Client: The target is a TIR domain-containing protein from Kitasatospora, possibly just one domain of it: MPAIFVNYRTGDQEAVAALLDHGLSYRFGSERVFRASKSIAPGSRYPQELIAGVRNCAVLLAVVGPRWFDVQGRDGRPAVEDPEDWPRREIAEAFAVGALVIPVLVGDTPRLRPERLPEPLAALADCQHRRLDLRTSHTDLTRIADELAALIPELAAHDTAVR

The starting nanobody is: DVQLQESGGGSVQAGGSLTLSCTASGLVSSILLAGWYRQAPGKERELIATIWIDGILHYKDSVQGRFIITRDNTGDNTKSTVTLQMNRLKPEDTAVYYCNTIDIVSLKETWGQGTRVTVSS

Structure prediction before any mutation:
Amino acid sequence: MPAIFVNYRTGDQEAVAALLDHGLSYRFGSERVFRASKSIAPGSRYPQELIAGVRNCAVLLAVVGPRWFDVQGRDGRPAVEDPEDWPRREIAEAFAVGALVIPVLVGDTPRLRPERLPEPLAALADCQHRRLDLRTSHTDLTRIADELAALIPELAAHDTAVR
Amino acid sequence: DVQLQESGGGSVQAGGSLTLSCTASGLVSSILLAGWYRQAPGKERELIATIWIDGILHYKDSVQGRFIITRDNTGDNTKSTVTLQMNRLKPEDTAVYYCNTIDIVSLKETWGQGTRVTVSS
């Protein structure tokens, strides 16, 4: 069963990850949307559950807000620079298994540039992104869902908007 | 910040009705959406109904036509009550139901404590 994996960074834009869950679960069924805060206890990150979620997904939506590069890891450096950073590892694993990766840029977040990304994530800058603004979130969610249905036949088969 | 208080769960025979309430207090004018999730024993939590700030309603297919989500705000920005009217209940609706809000100002998702609903055949 193909799944949508909603990837996000705590301290950046959790609300957008929650909004994606609401909109995509309506369109494609909640069982097809993996979001860690829905499925895994707060503050707990079991490697096997996270990796299995990524490996089972047809698409990973990488939520990138204005603080994505600024959130600090446990050592005080930017979390994205740490090879053990879970949002980073999830994106890298999605690339490794050939899942579709779509950056979702929140509001005025600048487009991703390869020189700002650690090497395992450099391909993220080449992915076609989508924008989601909290002020127009329903419209932006509809556009994202429509594209996912167009790209992924299993999602189209379960899409409530075509009934 | 927004605080949630849920009520209204309980036990009912199949075919019966229950009403769940979720009262949000604090700065409620900035709540972008509210919704209800449910979690049946041994299952993952699933979204069943959403009401958006602009009045748009979304329902999971299995509850469409049976469940009605509404929101009633007080006029002074201090309380918002989100209600889930559940009609023609079936044993498969047995679950813990969670109220959920997303606030555009604080950029936070808030969850209620969960309310048990049991539907006997």

How does it sit?

Consultant: It covers the target helix carrying Ala15, Ala18, Leu19 and His22, and reaches nearby Leu134 and His138. All three CDRs take part, along with framework residues. Numbering is sequential along each chain. Every structure and outcome here is a prediction, untested by experiment.

Client: Take tryptophan 52 to leucine, in the binder's CDR2. The tryptophan rests on the target's Leu19, His138 and Leu141. How does recognition change?

Consultant: Predicted recognition worsens sharply, with no reliable pose. Leucine is probably too small to span those residues.

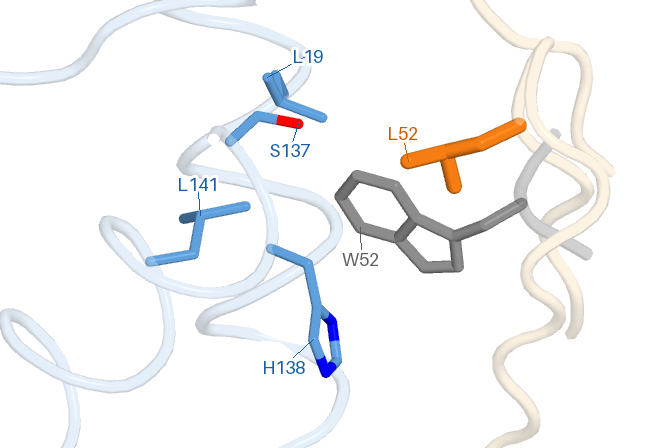
Tryptophan 52 (gray) to leucine (orange), with target Leu19, Ser137, His138 and Leu141 in blue. Each close-up shows one of several predicted models, with close polar atoms joined by dashes; the text follows the consensus of the predictions, so the two can differ.

Client: In CDR1, leucine 33 to valine? The leucine touches target Leu19 and His22. How would you classify binding?

Consultant: Greatly decreased in the prediction, without a convincing placement. Valine is still hydrophobic but may lack the reach.

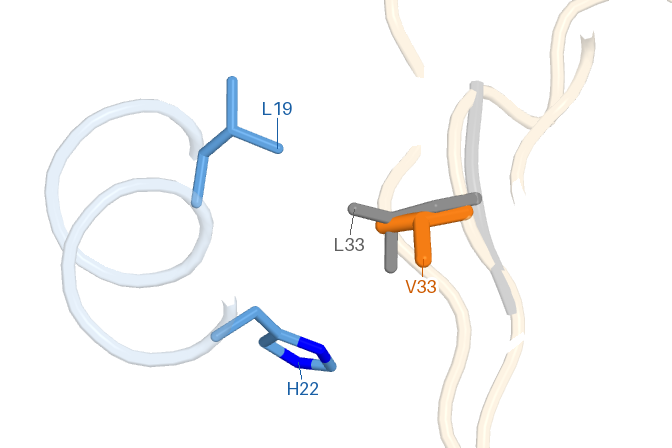
Leucine 33 to valine, beside target Leu19 and His22.

Client: CDR3's leucine 107 only grazes target Gln13, Ala15 and Leu134. Does leucine 107 to glutamine improve binding?

Consultant: Yes, as modelled, and this becomes the template, the best design so far. Glutamine hydrogen-bonds to Gln13 and lies against Leu134, although binder Leu32 and Leu33 lose Leu19. An amide seems to suit this partly polar spot.

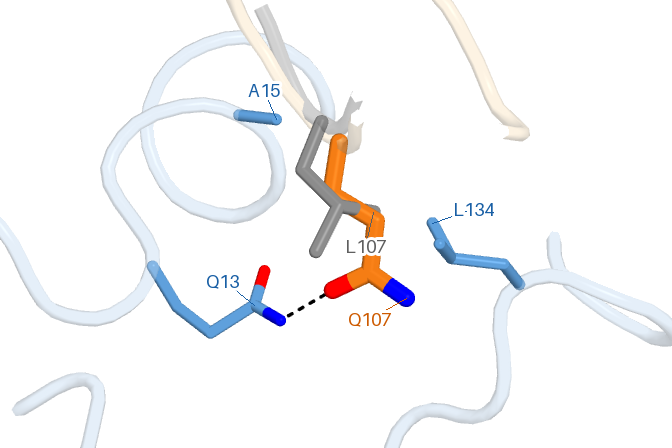
Leucine 107 to glutamine, near target Gln13, Ala15 and Leu134.

Client: What does isoleucine 102 to glutamate do to recognition? This CDR3 residue sits on target Ala18 and Leu19.

Consultant: Computed recognition is far worse, and no dependable pose emerges. Burying a charge against nonpolar side chains is probably costly.

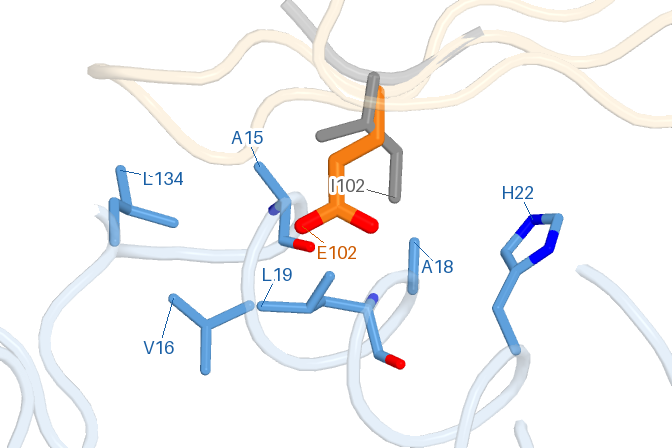
Isoleucine 102 to glutamate, superposed near target Ala15, Ala18, Leu19 and His22.

Client: Nearby, isoleucine 104 to aspartate replaces a side chain touching target Leu134. Is binding increased, decreased or unchanged?

Consultant: Predicted binding is greatly decreased. The nanobody adopts a different pose, where aspartate forms a salt bridge and a backbone hydrogen bond with target Arg135. These apparently cannot replace the original fit.

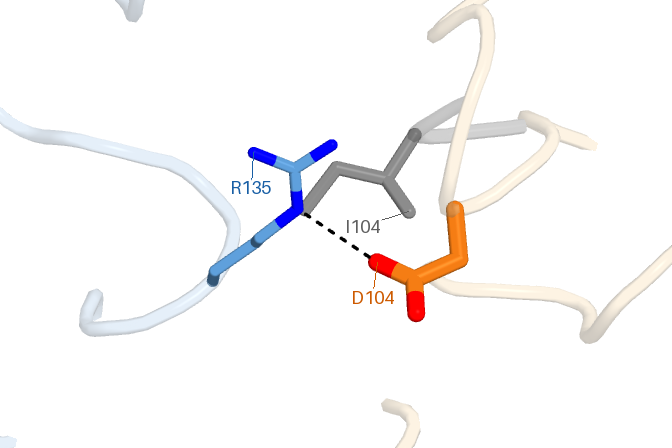
Isoleucine 104 to aspartate, superposed near target Arg135.

Client: Do tryptophan 52 to asparagine and isoleucine 56 to glutamine together improve binding? Both CDR2 residues touch target His138, and the tryptophan also covers Leu19 and Leu141.

Consultant: No, expected binding is much worse, with no trustworthy pose. Losing hydrophobic cover is the likely cause, but this trial cannot separate the mutations.

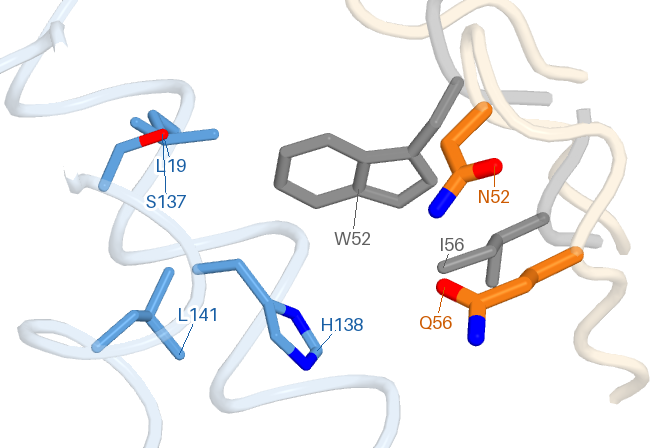
Tryptophan 52 to asparagine and isoleucine 56 to glutamine, near target Leu19, His138 and Leu141.

Client: How do histidine 58 to glutamate and isoleucine 104 to valine alter recognition? The CDR2 histidine leans on target Tyr26, the isoleucine on Leu134.

Consultant: Predicted recognition improves greatly, and both enter the template. Glutamate keeps Tyr26 and hydrogen-bonds to His138, while valine keeps Leu134. Binder Leu32 and Leu33 regain Leu19, though binder Tyr37 loses several contacts. Carboxylate pairs well with histidine, but neither mutation can be credited alone.

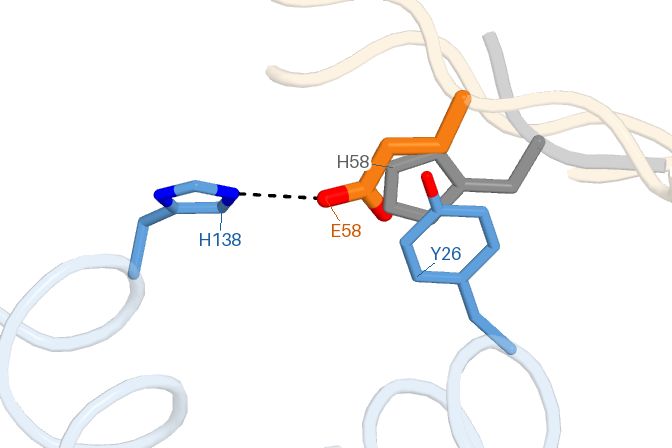
Histidine 58 to glutamate, beside target Tyr26 and His138.

Client: How would you classify isoleucine 53 to lysine? This CDR2 isoleucine has no lasting contact with the target.

Consultant: Modelled binding is increased, so lysine joins the template. It makes no lasting contact either, but binder Ile102 gains His22, Val104 gains Ala15, and Gln107 bonds to Glu14's backbone. Any benefit appears indirect.

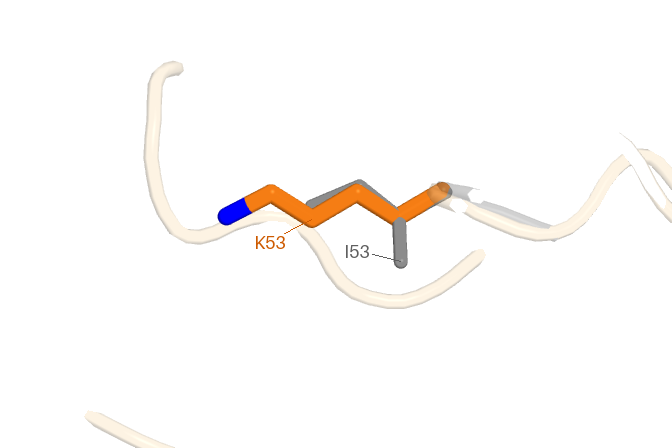
Isoleucine 53 to lysine, with no target residue close enough to draw.

Client: Does tyrosine 59 to asparagine improve binding? The tyrosine, in CDR2, just brushes target Tyr26.

Consultant: No, predicted binding is worse, and the template stays. Asparagine also only brushes Tyr26. Binder Lys60 gains contact there while Val104 loses Ala15, which leaves the cause unclear.

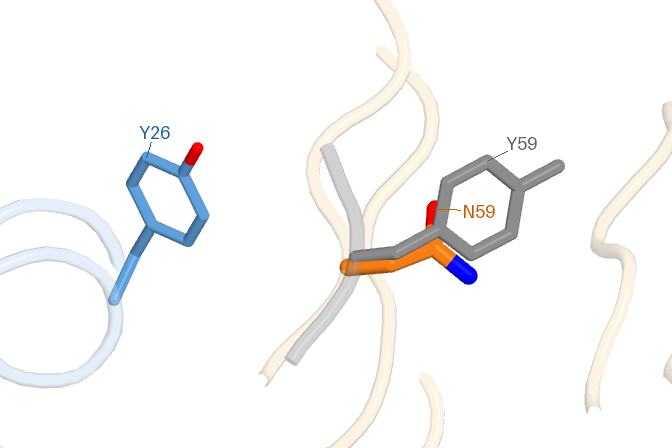
Tyrosine 59 to asparagine, near target Tyr26.

Client: And recognition with aspartate 103 to arginine? The CDR3 aspartate hardly meets target Ala15.

Consultant: It worsens in the prediction. Arginine finds no steady partner, binder Val104 loses Ala15, and Gln107 loses its packing on Gln13 and its bond to Glu14. Reversing the charge may unsettle the loop.

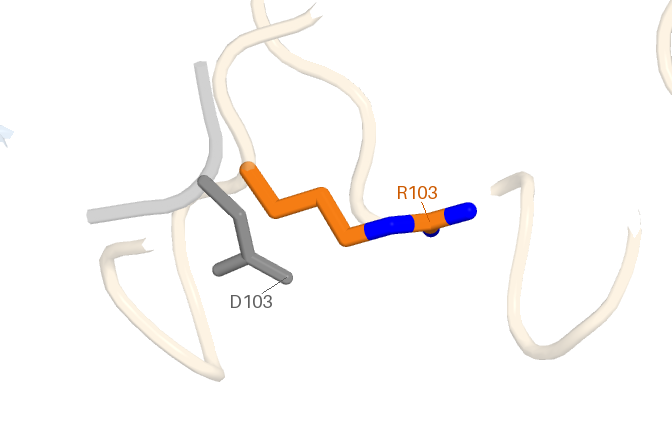
Aspartate 103 to arginine, with no target residue within drawing range.

Client: Valine 104 lies against target Ala15 and Leu134. Classify valine 104 to tyrosine.

Consultant: Computed binding is decreased. Tyrosine keeps Leu134 and hydrogen-bonds to Gln13, but binder Leu47 loses Ser25 and Ser30, and Ile102 loses His22. The ring may nudge the nanobody out of place.

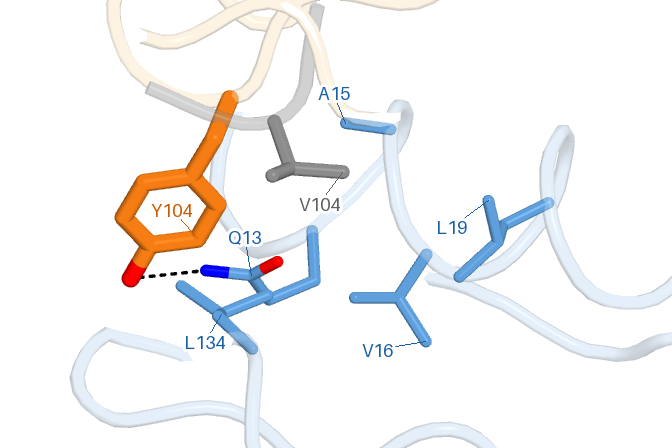
Valine 104 to tyrosine, near target Gln13, Ala15 and Leu134.

Client: Does valine 104 to tryptophan, at that same site, improve binding?

Consultant: No, it is predicted to be worse. Tryptophan reaches the target's Val16, Val106 and Leu134, yet the same Leu47 and Ile102 contacts disappear. Again, bulk here seems to cost contacts elsewhere.

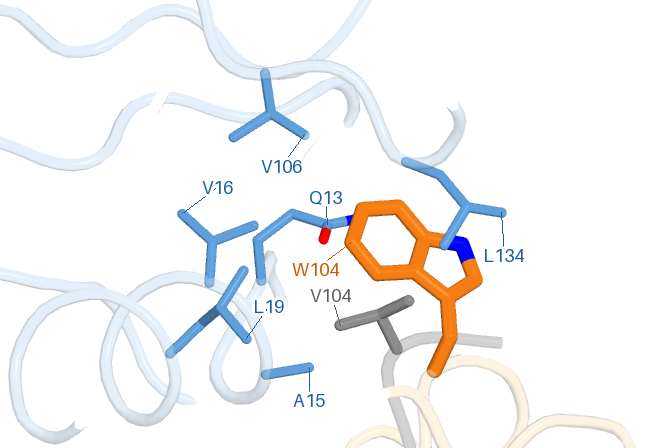
Valine 104 to tryptophan, near target Val16, Val106 and Leu134.

Client: What about recognition with glutamate 58 to phenylalanine plus lysine 108 to methionine? The glutamate engages target Tyr26 and His138; the CDR3 lysine skims Ala15.

Consultant: Predicted recognition worsens greatly. Phenylalanine keeps Tyr26 but loses the His138 bond, and methionine still only skims Ala15. Target His22 trades binder Thr50 for Asn100. The missing His138 bond is a plausible cause, though either mutation could contribute.

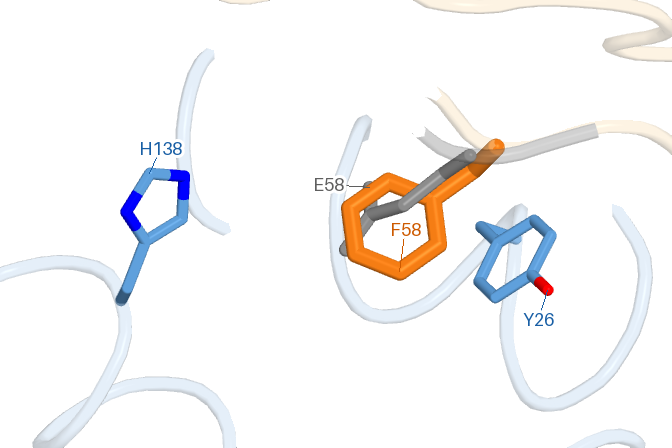
Glutamate 58 to phenylalanine, beside target Tyr26 and His138.

Client: How would you classify glycine 35 to glutamine? This CDR1 glycine scarcely touches target His22.

Consultant: Expected binding is greatly decreased. Glutamine hydrogen-bonds to His22, but binder Leu33 and Leu47 lose that residue. Glycine probably leaves room that the histidine needs.

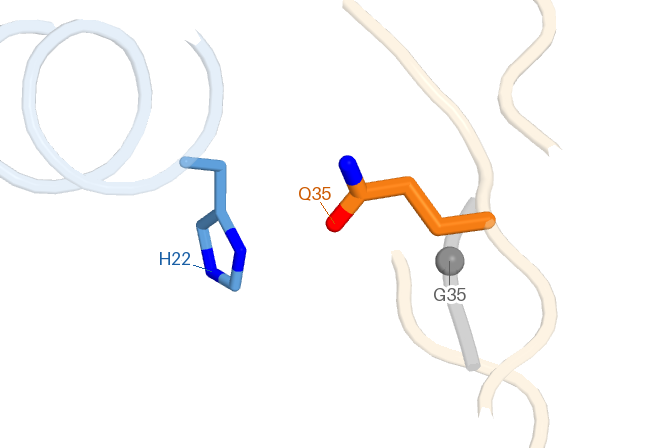
Glycine 35 to glutamine, beside target His22.

Client: Do leucine 32 to phenylalanine and tyrosine 59 to histidine improve binding? The CDR1 leucine contacts target Leu19, and the tyrosine grazes Tyr26.

Consultant: No, modelled binding is worse. Phenylalanine meets Leu134 instead of Leu19, histidine only grazes Tyr26, and His22 again trades Thr50 for Asn100. Leaving Leu19 may matter, but neither mutation is isolated.

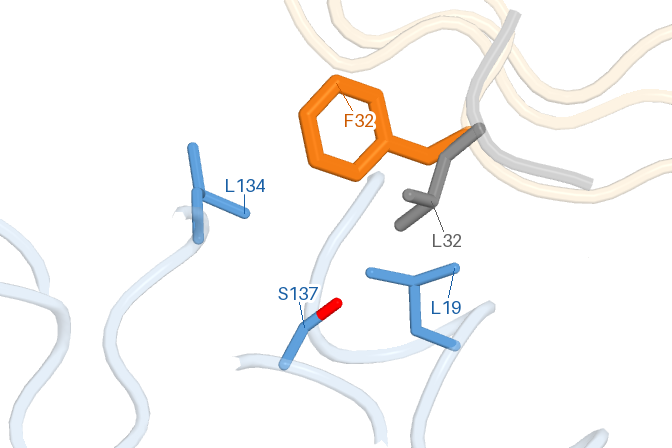
Leucine 32 to phenylalanine, near target Leu19, Leu134 and Ser137.

Client: Which design is best overall?

Consultant: The template with Lys53, Glu58, Val104 and Gln107. It is predicted to bind far better than the start, with a confidently modelled interface: DVQLQESGGGSVQAGGSLTLSCTASGLVSSILLAGWYRQAPGKERELIATIWKDGILEYKDSVQGRFIITRDNTGDNTKSTVTLQMNRLKPEDTAVYYCNTIDVVSQKETWGQGTRVTVSS

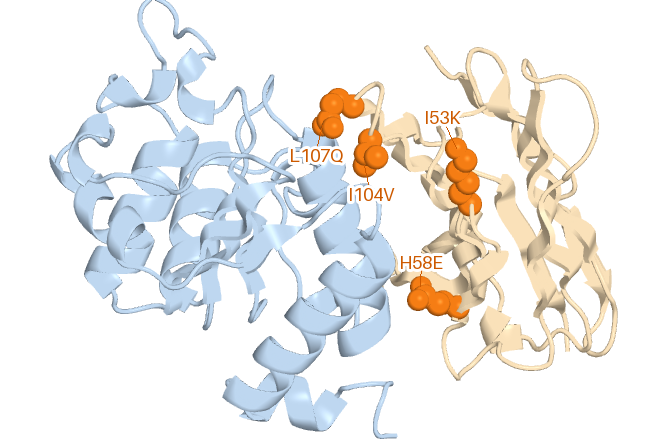
The final complex, with the target pale blue, the binder pale orange and mutated side chains as orange spheres.

Client: What does this target want from a binder?

Consultant: The predictions favor hydrophobic cover from binder Leu32, Leu33, Trp52 and Ile102 over target Ala18, Leu19, His22 and Leu141, with a compact nonpolar residue at binder position 104 against Leu134. Target His22 takes hydrogen bonds from binder Tyr37 and Thr50, with Gly35 apparently leaving room. Around this core, the favored design pairs binder Glu58 with His138, Gln107 with Gln13, and Glu109 with Arg35. The predictions argue against shrinking binder positions 33 or 52, acidic residues at 102 or 104, aromatic rings at 104, and crowding at 35.